# Substitutions in a minibinder against head-to-tail connector protein FII

The target is head-to-tail connector protein FII, from unclassified Caudoviricetes.

Target sequence: MTEYSSAIALAKRLITKKGRKNVSAYRPGASAPQDPARPWKLDGAPVADQLLASGMNVVFLDIRSSIGFLGQFGFEVSFRSRVENPDSLMPGSTAVAYIIPEQLGAARLQPEDLLLAGSTRYTVMRCDALQPGDELIMFVAQLKE

Starting binder sequence: DIDDEFKFYAKDEEGKKIYKKLKKYYKKLEEEDEDEDDEESNYKVLKILELLIKLLSYYKENN

Predicted starting complex, target first:
């Protein structure tokens, strides 16, 4: 049993039980130019999106419900070793996702990655880790619908 | 059991207050697990997550 194993277990239990099911994460593919003389015209064959993870349980909450918490408590606590400024709320974010790290494996979400939950598509604005010391408890991602 | 899992983090009086609130919300959420997802359920989920992070903050600051 590690120092944060109980926190990891609670996060996993809560997100698994109450999260949206079958959430997928993608890294968008880029289109390339067909005509090298016009590199700004991205009309070549599309490059497929890269699947980062599938079958995830993810808790999505409205950003307004989370905004005070993320700005005052959550980021300060989780980030002694990886601290982000409480003012790092991304403008235009509409939702927050809470993600079990094991579901992403080695993948890490970055800006412009996508989360697909049913018919709803979210763009990742930033993804922060709740990681006191070396123990990764959960990811907290700010999203734009 | 939530009592066994989080007693370790509740080292001082403020930690114990947070732990008690977390346990209260978690118990309420378990009692309505069979309800359809709605704003009241989402509120309890948010509160549990907030209280977890707050409890760990107190634990980290004192250890």
């Amino acid at each position: 049993m590690t120092e944060y194993s109980s926190a990891i277990a609670l996060a996993k239990r809560l997100i698994t039980k109450k999260g949206r099911k079958n959430v997928s994460a993608y890294r968008p593919g880029a289109s390339a130019p067909q005509d090298p003389a016009r590199p700004w015209k991205l009309d070549g064959a599309p490059v497929a999106d890269q699947l980062l993870a599938s079958g995830m349980n993810v808790v999505f909450l409205d950003i307004r419900s989370s905004i005070g918490f993320l700005g005052q408590f959550g980021f300060e606590v989780s980030f002694r070793s990886r601290v982000e400024n409480p003012d790092s709320l991304m403008p235009g974010s509409t939702a927050v996702a809470y993600i079990i790290p094991e579901q992403l494996g080695a993948a890490r979400l970055q800006p412009e990655d996508l989360l697909l939950a049913g018919s709803t598509r979210y763009t990742v604005m930033r993804c922060d880790a709740l990681q006191p010391g070396d123990e990764l408890i959960m990811f907290v991602a700010q999203l734009k619908e | 059991d939530i009592d066994d899992e989080f007693k370790f983090y509740a080292k001082d009086e403020e930690g114990k207050k947070i732990y008690k609130k977390l346990k209260k919300y978690y118990k309420k959420l378990e009692e309505e697990d069979e309800d359809e997802d709605d704003e009241e359920s989402n509120y309890k989920v948010l509160k549990i997550l907030e209280l977890l992070i707050k409890l760990l903050s107190y634990y980290k600051e004192n250890n």

All structures and outcomes here come from a structural model and, however plausible, are predictions that no measurement has confirmed.

Round 1. S57M leaves the modelled interaction about as strong as in the starting design. Binder S57, in helix 3, has no steady contact with the target. The longer methionine reaches target E76, while binder I2 loses touch with target L10. A nonpolar chain lying against a charged residue probably has little to offer, and the starting design remains the incumbent.

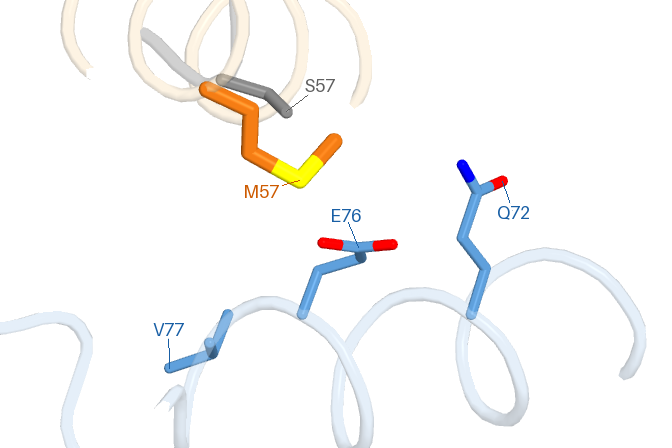
S57M near target Q72, E76 and V77, with the old side chain in gray, the new one in orange and the target's residues in blue. Only one of the repeated predictions is pictured each time, with dashes for its possible hydrogen bonds; some don't hold up in repeat predictions, and the text doesn't count them.

Round 2. With I48G, the design ranks far lower. Binder I48, in helix 3, rests against target L14, whereas the glycine variant cannot be placed on the target with confidence. Glycine removes the nonpolar side chain and also tends to destabilize a helix, so either the contact or the fold may suffer. Isoleucine stays.

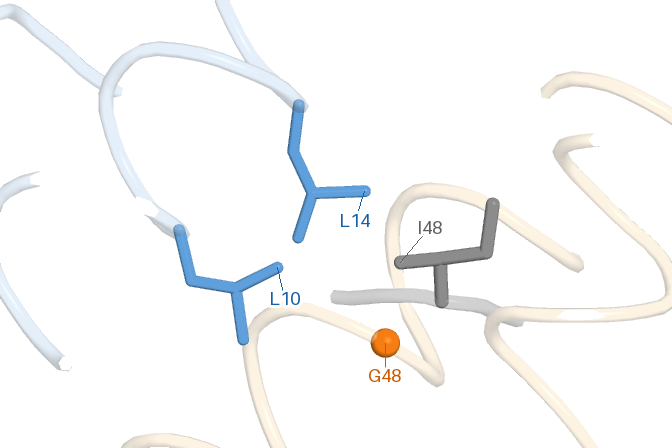
I48G with target L10 and L14.

Round 3. I53E scores below the incumbent. Binder I53 extends from helix 3 into a hydrophobic patch of target F69, F73, L130 and M138. With glutamate, the model finds no reliable binding arrangement. The likely cause is the cost of taking a carboxylate out of water and setting it among side chains that cannot compensate for its charge. The substitution is dropped.

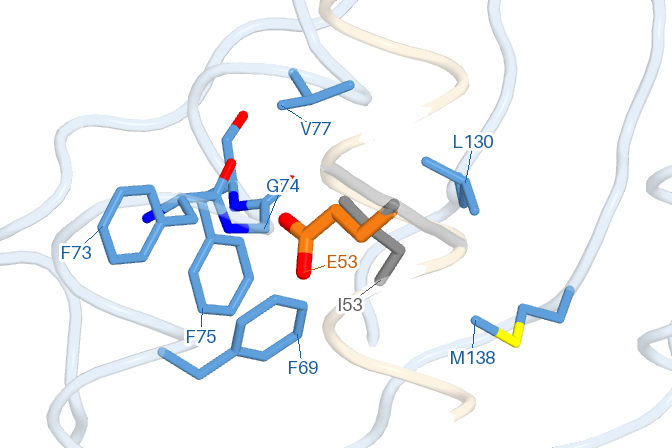
I53E, with the variant laid onto the earlier design's pose, beside target F69, F73, G74, F75, V77, L130 and M138.

Round 4. L46F makes no appreciable difference to the ranking. In helix 3, the leucine touches target L61 and S65; the phenylalanine keeps L61 and trades S65 for F73 and Y98. The binder shifts on the target, its I2 and L22 leave target L10, and its Y9 loses a hydrogen bond to the backbone of target A7. These losses may offset the new aromatic contacts, and the incumbent stands.

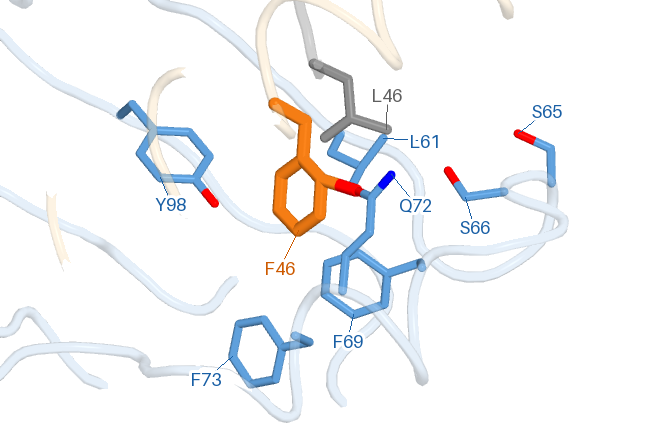
L46F among target L61, S65, S66, F69, Q72, F73 and Y98.

Round 5. The modelled interaction gets stronger with L49F. Binder L49, midway along helix 3, lies against target L14, Y98 and M138. Phenylalanine retains these and also reaches target I15, which suggests that the ring fills this hydrophobic pocket more completely. Elsewhere, binder K60 settles against target P132 and hydrogen-bonds to its backbone, while binder L22 parts from target L10. The L49F design becomes the incumbent.

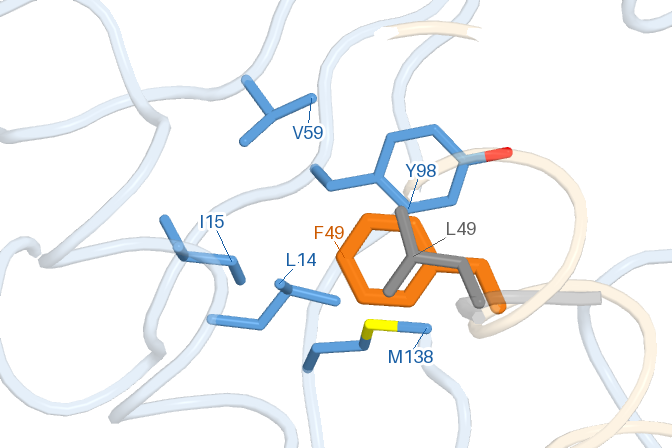
L49F with target L14, I15, V59, Y98 and M138.

Round 6. N42D ranks level with the incumbent. Asparagine and aspartate, near the start of binder helix 3, both lean on target L61. They are similar in size and shape, and the contact involves no hydrogen bond, which may be why the added charge matters so little. Asparagine is retained.

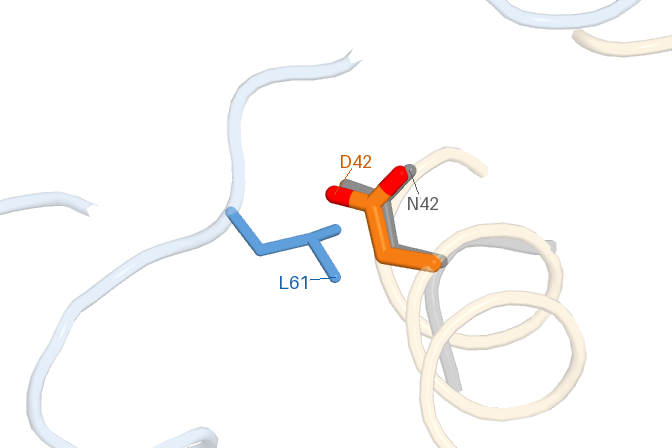
N42D beside target L61.

Round 7. After K60M, predicted binding is essentially unchanged. Methionine, at the end of binder helix 3, cannot make the lysine's hydrogen bond to the backbone of target P132, but it still touches that proline and adds target Y4 and R80. Contacts also rearrange elsewhere: binder F49 gains target F69, for example, and binder F6 loses target A7. The wider packing plausibly makes up for the missing bond, and the incumbent keeps its lysine.

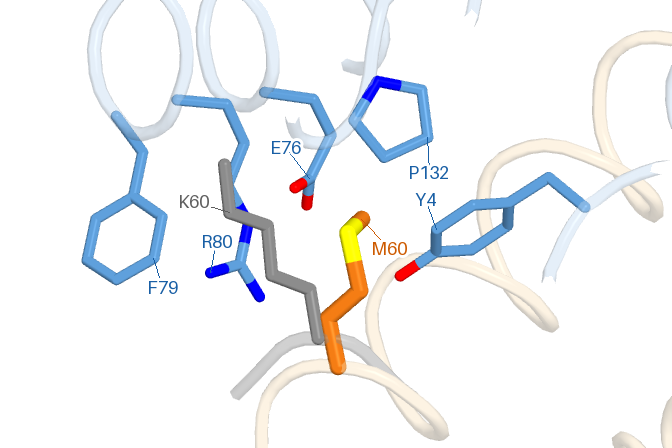
K60M with target Y4, E76, F79, R80 and P132.

Round 8. F49Y weakens the modelled interaction. Tyrosine preserves the ring's contacts with target L14, Y98 and M138 but loses I15, and binder K60 gives up its hydrogen bond to target P132. The only chemical addition is a hydroxyl, which finds no hydrogen-bonding partner on the target. Taken with round 5, this points to a pocket that welcomes an aromatic ring provided it is nonpolar. F49 stays.

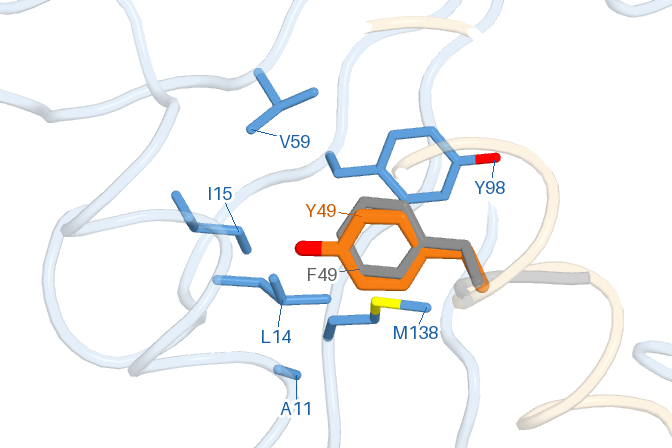
F49Y with target A11, L14, I15, V59, Y98 and M138.

Round 9. The K60F variant ranks lower than the incumbent. Phenylalanine touches target P132 but forms no hydrogen bond to its backbone. That loss alone is an incomplete explanation, since methionine lacks the bond too. The rigid ring, however, also misses methionine's contacts with target Y4 and R80, so it apparently gains nothing in return. Lysine is kept.

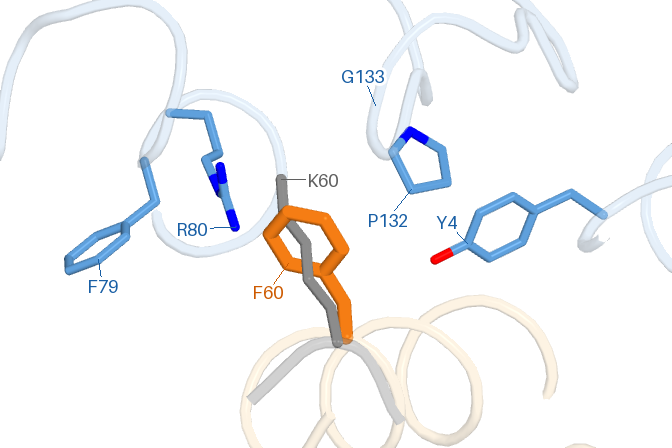
K60F near target Y4, F79, R80, P132 and G133.

Round 10. E5N scores above the incumbent. Binder E5, in helix 1, hydrogen-bonds to target S6, whereas the shorter, neutral asparagine only grazes target M1 and S6. Binder D3 takes over the bond to S6, and binder S41 forms one with target K18. Meanwhile, binder I2 and L52 loosen from target L10, and binder K60 loses its bond to target P132. The benefit may be indirect, as this mixed exchange does not clearly explain it. The incumbent now carries E5N/L49F.

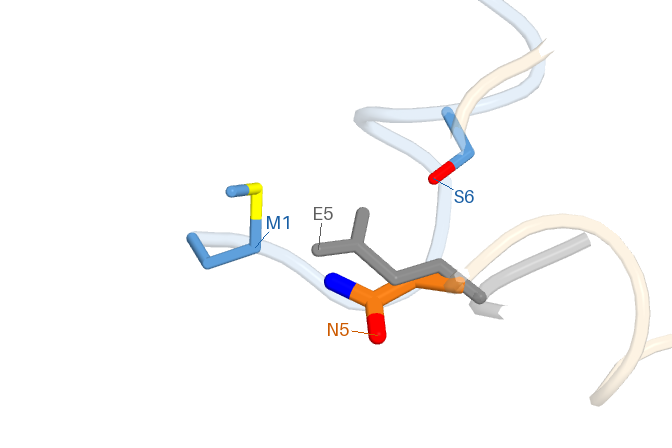
E5N beside target M1 and S6.

Round 11. V45I neither raises nor lowers the ranking noticeably. Valine, in binder helix 3, contacts target L14 and K18; isoleucine keeps only K18. Binder Y26 picks up target L14, and the hydrogen bond between binder S41 and target K18 disappears. The extra carbon seems merely to redistribute the packing, and valine remains.

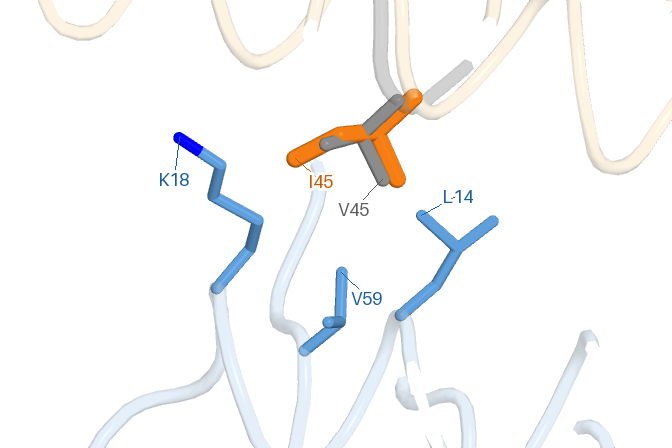
V45I with target L14, K18 and V59.

Round 12. The modelled interaction becomes much weaker with L52K. Binder L52, in helix 3, makes only light contact with target A7 and L10 in the incumbent, yet the lysine variant has no dependable placement on the target. Those faint contacts hardly account for so large a drop. Lysine may bring charge into a sheltered, nonpolar region or disturb the packing of the binder's own helices. It is not carried forward.

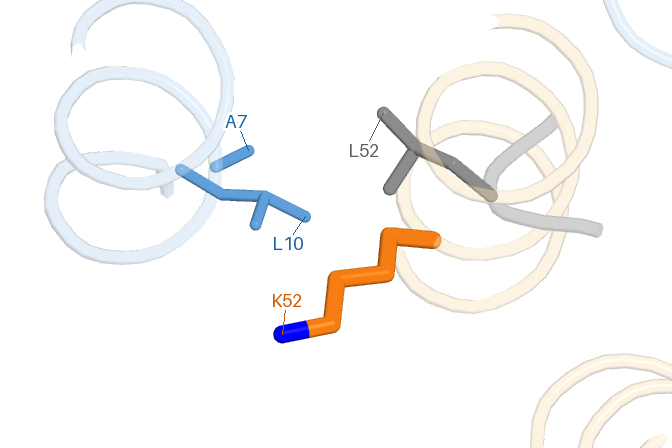
L52K with target A7 and L10.

Round 13. L46A lifts the design above the incumbent in the ranking. The leucine packs against target L61 and S65, which alanine scarcely reaches, and binder K60 regains its packing and backbone hydrogen bond with target P132. Since phenylalanine brought no gain in round 4, bulk appears unnecessary here. Alanine favors helices and may let helix 3 seat more comfortably, although the contacts do not establish this. E5N/L46A/L49F is the new incumbent.

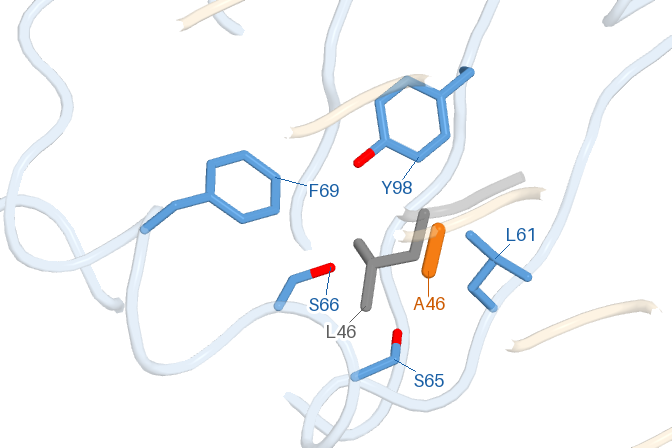
L46A among target L61, S65, S66, F69 and Y98.

Round 14. Y59V scores below the incumbent. Binder Y59, late in helix 3, lies against target E3 and Y4 and hydrogen-bonds to E3. Valine just brushes Y4, and neighboring binder K60 moves from target P132 to a backbone hydrogen bond with target F79. Valine probably lacks both the reach and the polar tip needed to hold the target's N-terminal loop, so tyrosine stays.

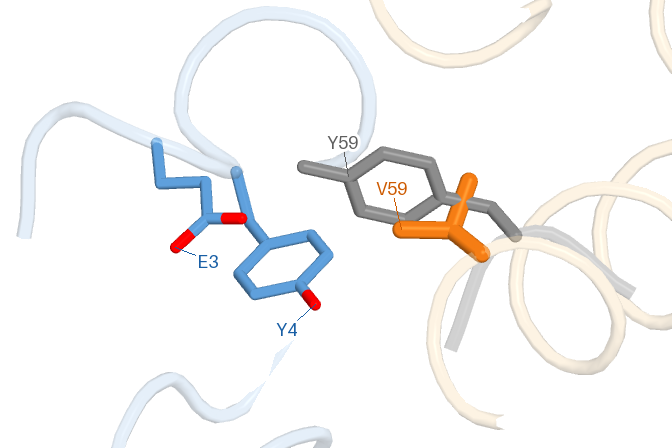
Y59V with target E3 and Y4.

Round 15. With F6W, predicted binding is weaker. Binder F6, in helix 1, covers target S6, A7 and L10. Tryptophan keeps S6 and L10 but loses A7, which binder L52 now contacts, and binder D3 no longer hydrogen-bonds to target S6. The larger ring system seems to fit less well against this stretch of target helix. Phenylalanine is retained.

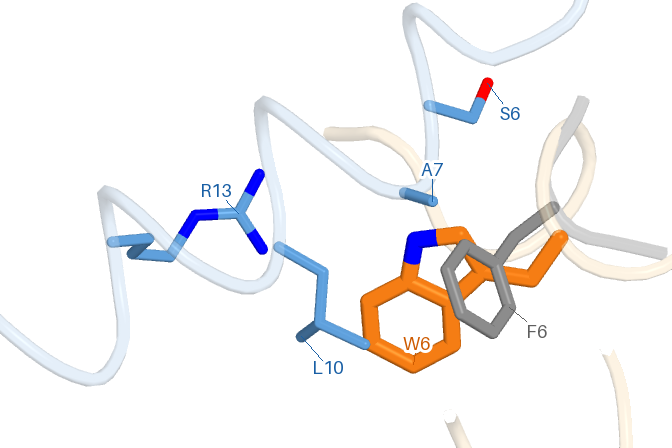
F6W with target S6, A7, L10 and R13.

Round 16. L56V ranks about the same as the incumbent. Leucine, in binder helix 3, touches target Y4 and A7; valine keeps Y4 and meets target L130, P132 and I137. Binder L52 takes up target A7, while binder K60 loses its hydrogen bond to target P132. One nonpolar arrangement appears to be as good as the other, and the incumbent is unchanged.

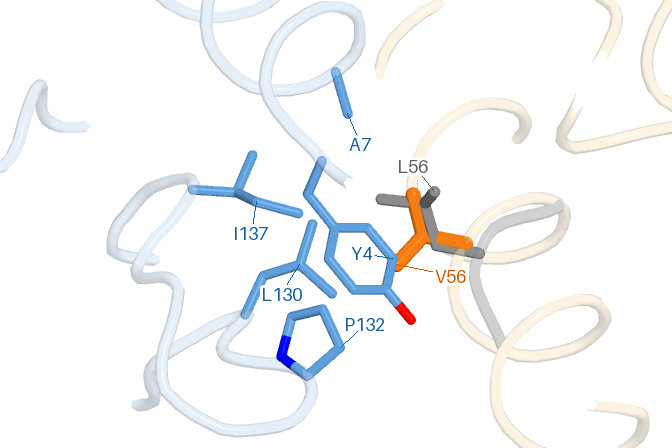
L56V with target Y4, A7, L130, P132 and I137.

The best design is E5N/L46A/L49F, from round 13. It ranks far higher than the starting design, and its interface is predicted with confidence.

Final binder sequence: DIDDNFKFYAKDEEGKKIYKKLKKYYKKLEEEDEDEDDEESNYKVAKIFELLIKLLSYYKENN

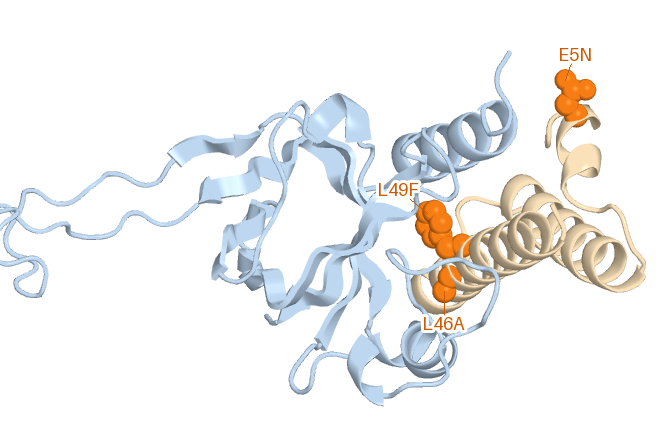
The whole final complex, with the target in pale blue, the binder in pale orange and the side chains that differ from the start as orange spheres.

The predictions favor a binder that presents a largely nonpolar face of helix 3 to this target. At its center, binder position 49 does best with phenylalanine, against target L14, I15, V59, Y98 and M138. Around it, aliphatic side chains suit binder position 48 against target L14, position 52 against L10, and position 53 against F69, F73 and M138. Glycine at 48 and lysine at 52 are the costliest changes, and glutamate at 53 and tyrosine at 49 are also disfavored.

Toward the target's N-terminus, the model prefers binder F6 to tryptophan against target S6, A7 and L10, and binder Y59 to valine against target E3 and Y4. Binder position 60, beside target P132, accepts flexible lysine or methionine but fares worse with phenylalanine. Positions 42, 45, 56 and 57 tolerate the alternatives tried without benefiting from them. Alanine is favored at binder position 46 and asparagine at position 5, though both touch the target less than the residues they replace, so the predictions give no reason to enlarge every side chain at the interface.